Q: What is the target?

A: It is a DUF1330 domain-containing protein from Roseobacteraceae, possibly just one domain of it.

Q: Where does the binder sit? These are the sequences.

Target: MSTQTPVFLVASLQVEDMGSFQAGYVAPLKVINDRHGVEAIVATPQLTALEGELKANVMAVLRFPSQVALDAWYADPDYLPLIEARQAATDQSVSTLVALTPMA

Starting nanobody: QVQLVESGGGLVQPGRSLRLSCAASGYSFSSQFMAWYRQAPGKQRELVASINSDGTTYYADSVKGRFTISRDNGKNTVYLQMNSLKPEDTAVYYCNVNFFEYWGQGTQVTVSS

Backbone model:
Amino acid sequence: MSTQTPVFLVASLQVEDMGSFQAGYVAPLKVINDRHGVEAIVATPQLTALEGELKANVMAVLRFPSQVALDAWYADPDYLPLIEARQAATDQSVSTLVALTPMA
Amino acid sequence: QVQLVESGGGLVQPGRSLRLSCAASGYSFSSQFMAWYRQAPGKQRELVASINSDGTTYYADSVKGRFTISRDNGKNTVYLQMNSLKPEDTAVYYCNVNFFEYWGQGTQVTVSS
């Protein structure tokens, strides 16, 4: 079986309510990430800006086994309430989730 | 590669105290955001307390004033001091580092007369 090209999600979040973020998003996310083969490469509030102004206080890099897996993860019915919880706990004017699709 | 080992759970009477410990191994100490979660039978896992590297803490409303989270960065260890325990604190307690899926196997806390 050939291995598909992994896809990376980069989250850059300005978390305004850390307790709500952890309770409503981080805690329930484990089950969903396990379901879709997600590997957390790094997720941390320990950020050091080398250049430029940092507009996030939490960043994460998640590896998905494929674009299909990322699409399924984001569309998972169990993930939909977590989208709402994440957005309610973060500043949407500066927070992003970005998929990095490797060039073949 | 990261391993988290919780300890200090047990069976205690209401009003008593327990201190939980979580030791991390295989992990660089420079990126520590540590938390305790708990999960009772039939319930979803919930946040209990967290501590940032700068010492900033958060507590769930249900434990404020009774529980204290602390850390020893030199030992890669986070602690949860649980005072005035109640039957509703009964759960498996898990430690977590940096929001990630680094979770221990848990330590059981049972508060019963």
């Amino acid at each position: 079986m050939s291995t598909q090209t992994p896809v990376f999600l980069v989250a850059s979040l300005q978390v305004e309510d850390m307790g709500s973020f952890q309770a409503g998003y981080v805690a329930p996310l484990k089950v969903i990430n396990d379901r879709h083969g997600v590997e957390a490469i790094v997720a941390t509030p320990q950020l050091t800006a080398l250049e430029g102004e940092l507009k996030a206080n939490v960043m994460a890099v998640l590896r998905f086994p494929s674009q299909v897996a990322l699409d399924a993860w984001y569309a998972d019915p169990d993930y939909l309430p977590l989208i709402e919880a994440r957005q309610a706990a973060t500043d949407q004017s500066v927070s992003t989730l970005v998929a990095l699709t490797p060039m073949a | 590669q990261v391993q988290l080992v919780e300890s200090g759970g047990g069976l205690v009477q209401p009003g008593r105290s327990l201190r939980l410990s979580c030791a991390a191994s295989g992990y660089s100490f420079s990126s520590q955001f540590m938390a305790w979660y708990r999960q009772a039978p039939g319930k979803q896992r919930e946040l209990v307390a967290s501590i940032n590297s700068d010492g900033t803490t958060y507590y769930a409303d249900s434990v404020k004033g009774r529980f204290t989270i602390s850390r020893d960065n030199g030992k890669n260890t986070v602690y949860l001091q649980m005072n005035s325990l109640k039957p509703e604190d009964t759960a498996v307690y898990y430690c977590n580092v940096n929001f990630f899926e680094y979770w221990g196997q848990g330590t059981q806390v049972t508060v019963s007369s």

A: The site spans a helical stretch of the target from M18 to K30, strand residues A40, A43, T44, V58 and A60, and loop residues P45 and Q46. Nanobody numbering is sequential, not an antibody scheme. All structures and binding effects here are predicted, and none is measured. Each mutant is compared with its parent, the best design so far.

Q: In the binder, S53 of CDR2 hydrogen-bonds to target Q46, while Y102 of CDR3 has no steady contact. Is S53->N + Y102->F predicted to bind worse than the parent?

A: No, they're comparable, so the parent stays. N53 only grazes Q46 and F102 makes no lasting contact, suggesting that this hydrogen bond is dispensable.

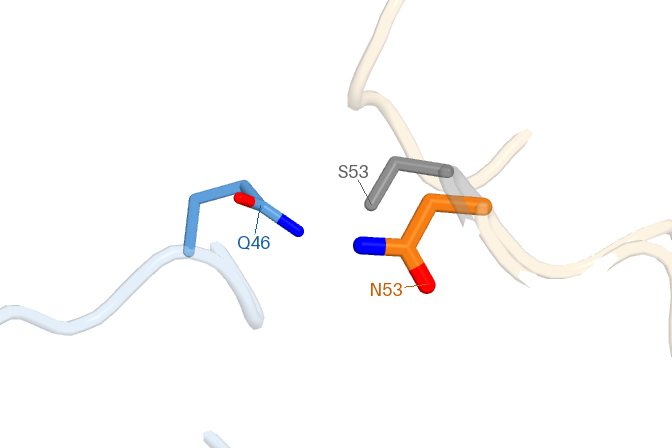
S53->N near target Q46, with the old side chain gray, the new one orange and target residues blue. The close-ups each come from a single predicted structure, whose polar contacts are dashed; the text counts only contacts that most of the models share.

Q: In CDR1, S30 has no steady contact, and F33 rests on target M18, Q22 and P45. Suppose S30->R + F33->N were present. Would the model give a poorer binder?

A: Yes, a poorer one, with no reliable pose. Polar asparagine may cover M18 and P45 badly, though the arginine could also be responsible.

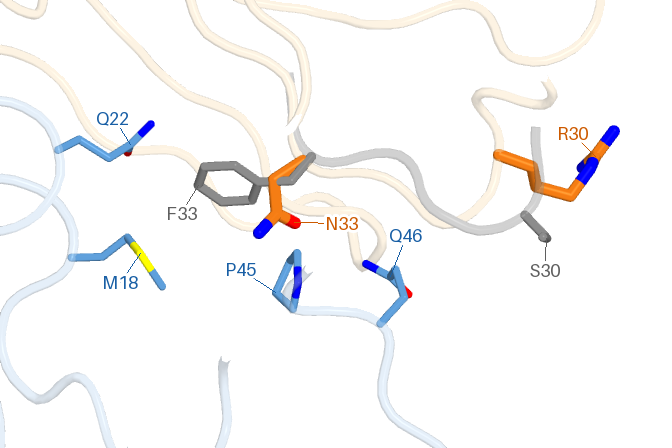
S30->R + F33->N laid onto the parent's pose, with target M18, Q22, P45 and Q46.

Q: Y58 in CDR2 lies against target G19. Does Y58->T reduce predicted affinity?

A: Yes, it reduces it, and the pose becomes uncertain. Glycine leaves the helix surface open to a flat ring, and threonine is probably too short to substitute.

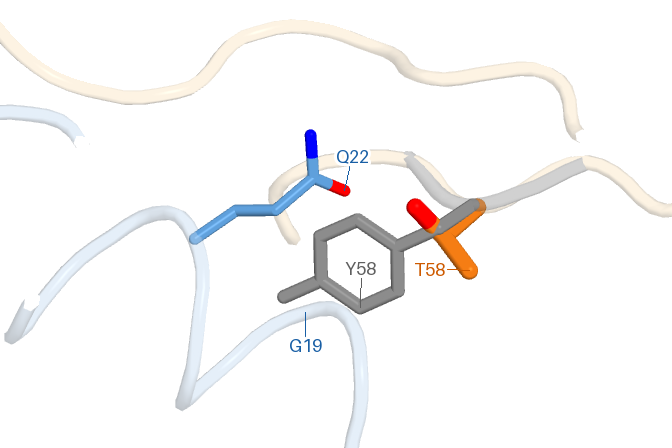
Y58->T laid onto the parent's pose, with target G19 and Q22.

Q: What's Y58->D, replacing the same ring over target G19, likely to do to binding?

A: Likely diminish it. No dependable pose emerges, plausibly because aspartate also lacks a broad face to lay on the helix.

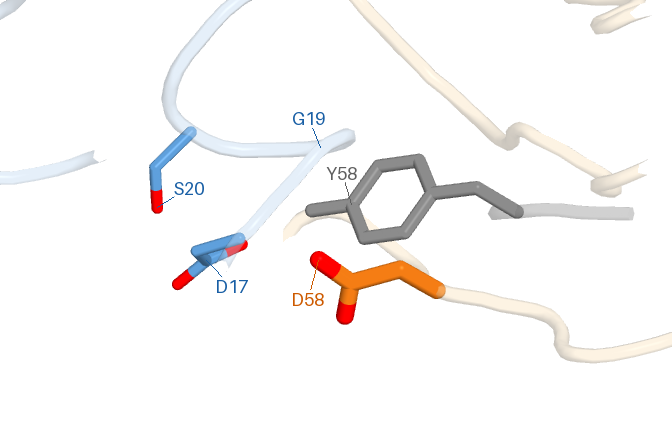
Y58->D with target D17, G19 and S20.

Q: F99 in CDR3 touches target M18, F21, Q22, V26, A43, T44, P45 and V58. Is F99->L predicted to bind worse than the parent?

A: No, better, and it becomes the parent. L99 contacts just A43, P45 and V58, while binder F100, previously on A40 and A43, also reaches V26, L29, A60 and L62. A smaller hydrophobic residue may let the loop settle more snugly.

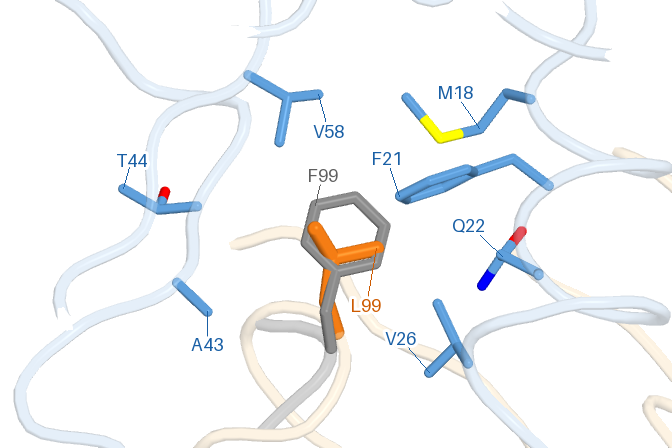
F99->L with target M18, F21, Q22, V26, A43, T44 and V58.

Q: S31 in CDR1 now only brushes target Q46. With S31->N, would we expect a poorer binder?

A: No, about as good as before, and the parent is unchanged. Asparagine makes the same marginal contact.

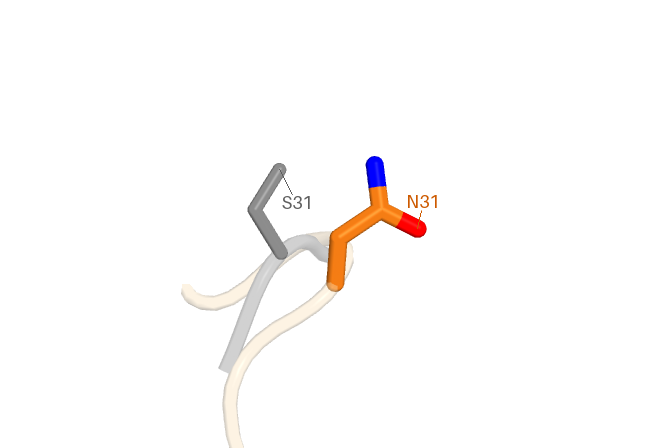
S31->N, with no target residue close enough to be drawn.

Q: Binder L99 contacts target A43, P45 and V58, and F100 covers V26, L29, A40, A43, A60 and L62. Does L99->Y + F100->M reduce predicted affinity?

A: Yes, sharply, leaving no trustworthy pose. Tyrosine may force a hydroxyl into a nonpolar space, or methionine may replace the ring poorly; the pair doesn't tell us which.

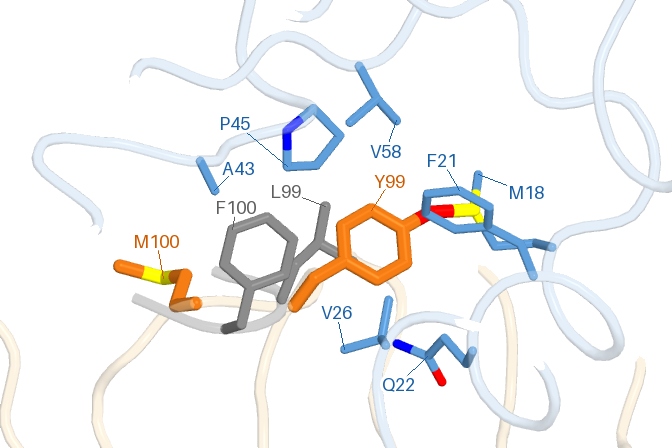
L99->Y + F100->M with target M18, F21, Q22, V26, A43, P45 and V58.

Q: What's L99->V alone likely to do, at that contact with target A43, P45 and V58?

A: Likely diminish binding greatly. The model cannot place this mutant with confidence. Valine is shorter and branches next to the backbone, so it probably lacks the reach of leucine or phenylalanine.

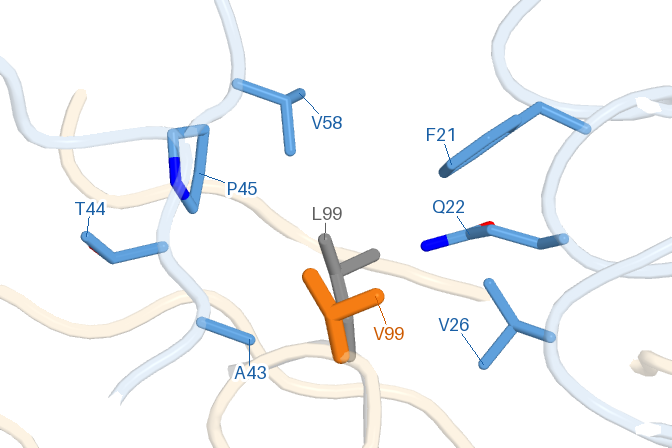
L99->V with target F21, Q22, V26, A43, T44, P45 and V58.

Q: S50 in CDR2 hydrogen-bonds to target Q22. Is S50->P predicted to bind worse than the parent?

A: Yes, far worse, with no settled pose. Proline removes the hydroxyl and may also distort the binder's strand.

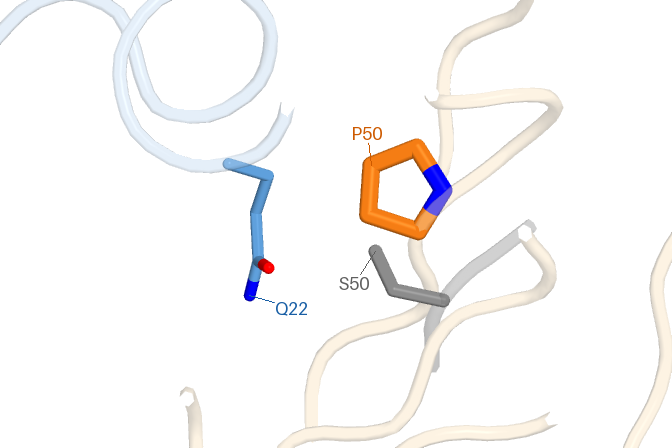
S50->P with target Q22.

Q: Suppose Y58->R replaced the binder's ring on target G19. Would the predicted binding be poorer?

A: Yes, much poorer, and the pose is unreliable. Long, positive arginine fails as threonine and aspartate do, suggesting that the aromatic ring matters more than length or charge.

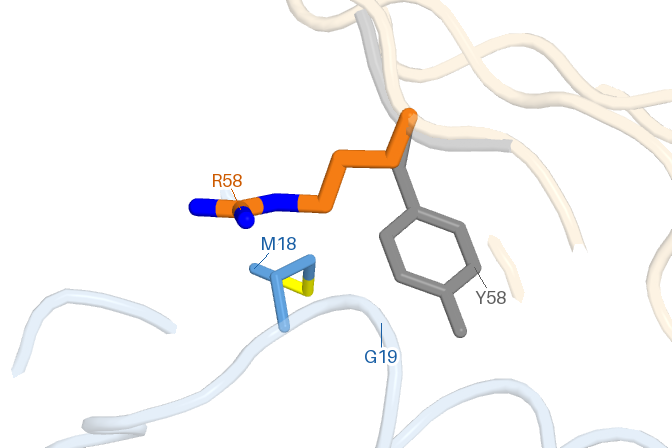
Y58->R laid onto the parent's pose, with target M18 and G19.

Q: E101 in CDR3 leans on target V42. In the starting design it hydrogen-bonds to target N33, close to target D34. Does E101->A reduce predicted affinity?

A: No, it raises it, making this the parent. A101 only skims A40 and A43, but binder F100 gains target F21, and the backbone of binder S31 hydrogen-bonds to Q46. Removing a negative charge beside a nonpolar strand, and possibly near D34, may ease the fit.

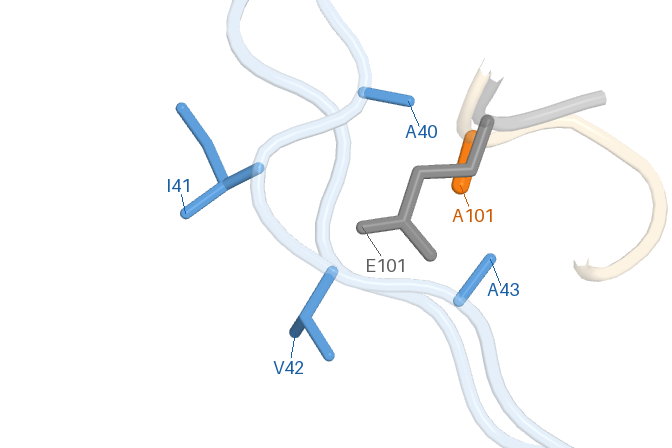
E101->A with target A40, I41, V42 and A43.

Q: Binder F33 rests on target M18, Q22 and P45, and N98 in CDR3 grazes A43, T44 and P45. What's F33->L + N98->D likely to do to binding?

A: Likely enhance it, so both carry forward. L33 keeps M18 and P45, D98 sits against T44, and binder L99 gains target F21. Leucine may preserve the hydrophobic cover with less bulk, but neither mutation can be credited alone.

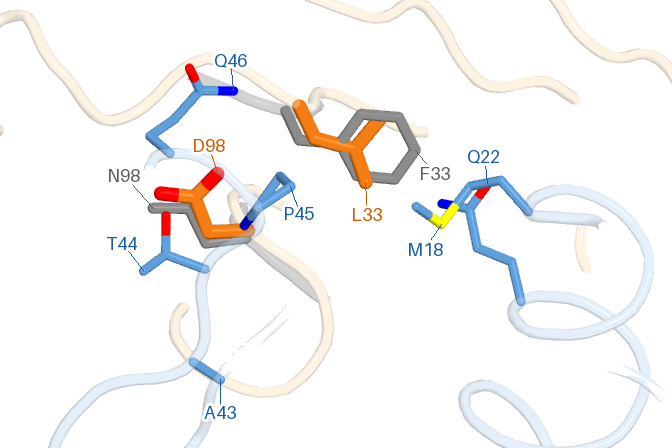
F33->L + N98->D with target M18, Q22, A43, T44, P45 and Q46.

Q: In CDR2, S50 hydrogen-bonds to target Q22 and N52 hardly reaches Q46. Is S50->E + N52->H predicted to bind worse than the parent?

A: Yes, far worse, with no convincing pose. Glutamate may be too large and charged for serine's place, although histidine could contribute.

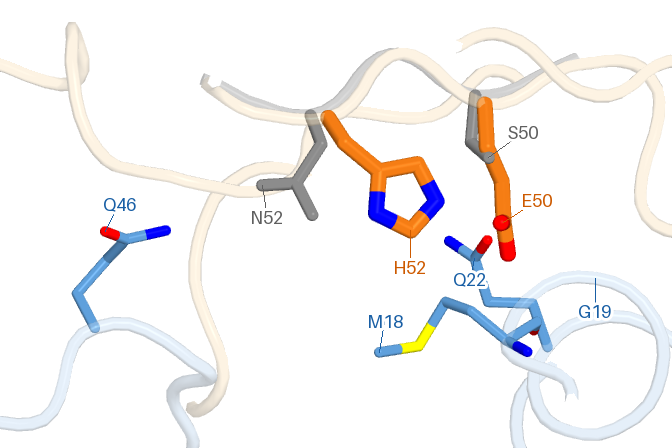
S50->E + N52->H laid onto the parent's pose, with target M18, G19, Q22 and Q46.

Q: In this parent's CDR1, S31 only brushes target Q46, while Q32 lies against it. With S31->N + Q32->K, would we expect a poorer binder?

A: No, a better one, which becomes the parent. N31 hydrogen-bonds to Q46 through the backbone, and K32 has no steady contact. S31->N alone makes no clear difference in an earlier parent, so lysine or the changed background may matter. The contacts don't fully explain the gain.

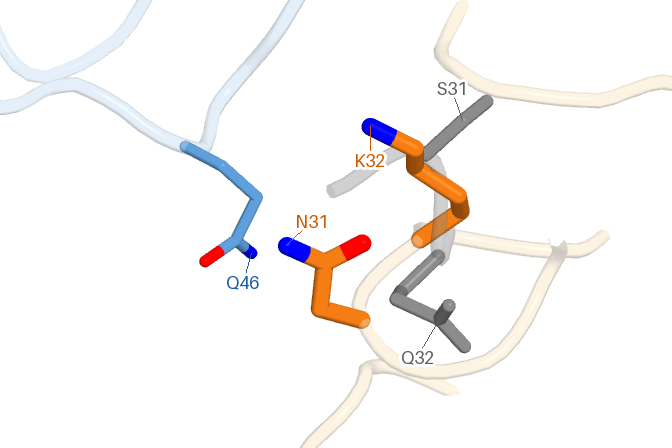
S31->N + Q32->K near target Q46, with the old binder laid onto the new pose.

Q: Binder L33 covers target M18 and P45, and S50 hydrogen-bonds to Q22. Does L33->T + S50->T reduce predicted affinity?

A: Yes, greatly, and the pose is in doubt. Threonine offers less hydrophobic surface at 33, and its extra methyl may crowd position 50. Either could be the cause.

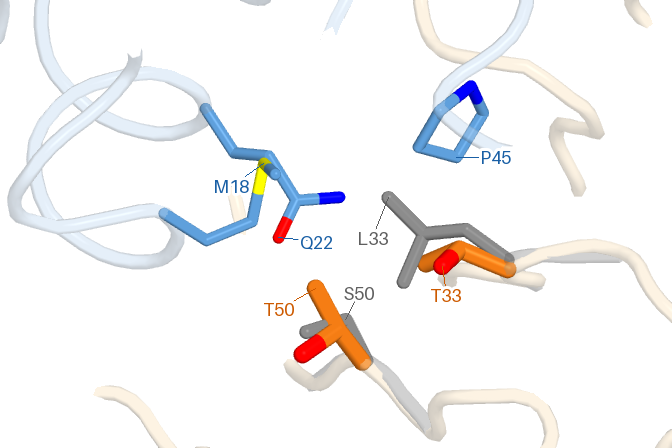
L33->T + S50->T laid onto the parent's pose, with target M18, Q22 and P45.

Q: With binder L33 on target M18 and P45, and N52 just skimming Q46, what's L33->I + N52->D likely to do to binding?

A: Likely diminish it. I33 and D52 keep those contacts, but binder L99 loses target F21 and V26. Isoleucine's branching or the new charge may shift how CDR3 sits.

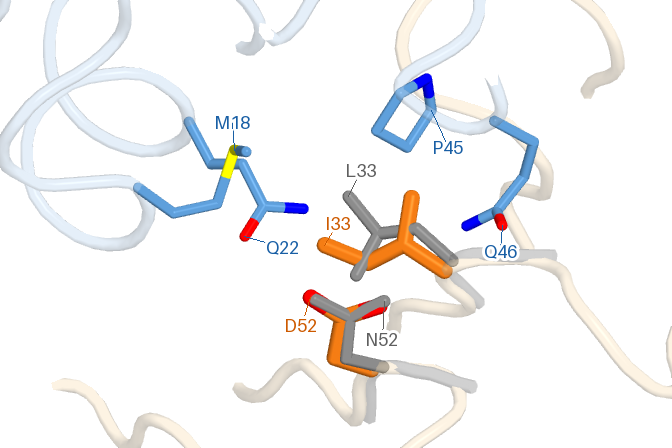
L33->I + N52->D with target M18, Q22, P45 and Q46.

Q: Which design comes out best?

A: The one carrying S31->N + Q32->K + F33->L + N98->D + F99->L + E101->A. It is predicted to bind far better than the start, with moderate confidence in its interface.

Final nanobody: QVQLVESGGGLVQPGRSLRLSCAASGYSFSNKLMAWYRQAPGKQRELVASINSDGTTYYADSVKGRFTISRDNGKNTVYLQMNSLKPEDTAVYYCNVDLFAYWGQGTQVTVSS

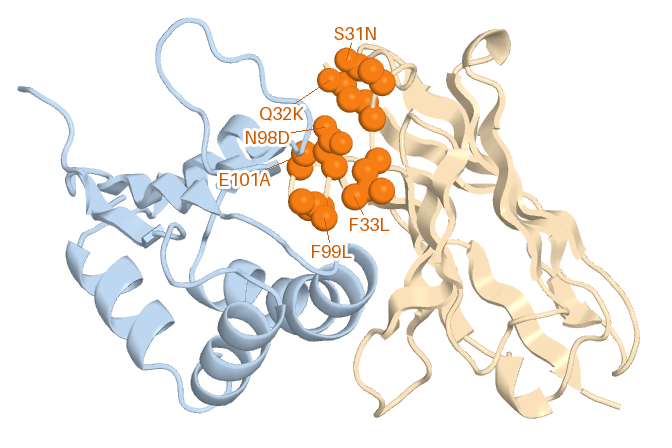
The whole final complex, with the target pale blue, the binder pale orange and the side chains that differ from the start as orange spheres.

Q: What does this target want from a binder?

A: The predictions favor a hydrophobic CDR3 center: leucine at 99 against target F21, Q22, V26 and V58, and phenylalanine at 100 against F21, Y25, V26, L29, A43 and A60. Beside it, alanine suits position 101 better than glutamate. They also favor tyrosine at 58 over target G19 and a small serine at 50 bonding to Q22.

Leucine at 33 over target M18 and P45, aspartate at 98 on T44 and P45, and N31 with K32 near Q46 are supported only as paired mutations. Framework Y37, L47 and W103 contact the target helix, but go untested.

The predictions argue against valine at 99, proline at 50, and threonine, aspartate or arginine at 58. Polar or beta-branched residues at 33, larger ones at 50, and Y99 with M100 also look unfavorable, though that evidence comes from double mutants.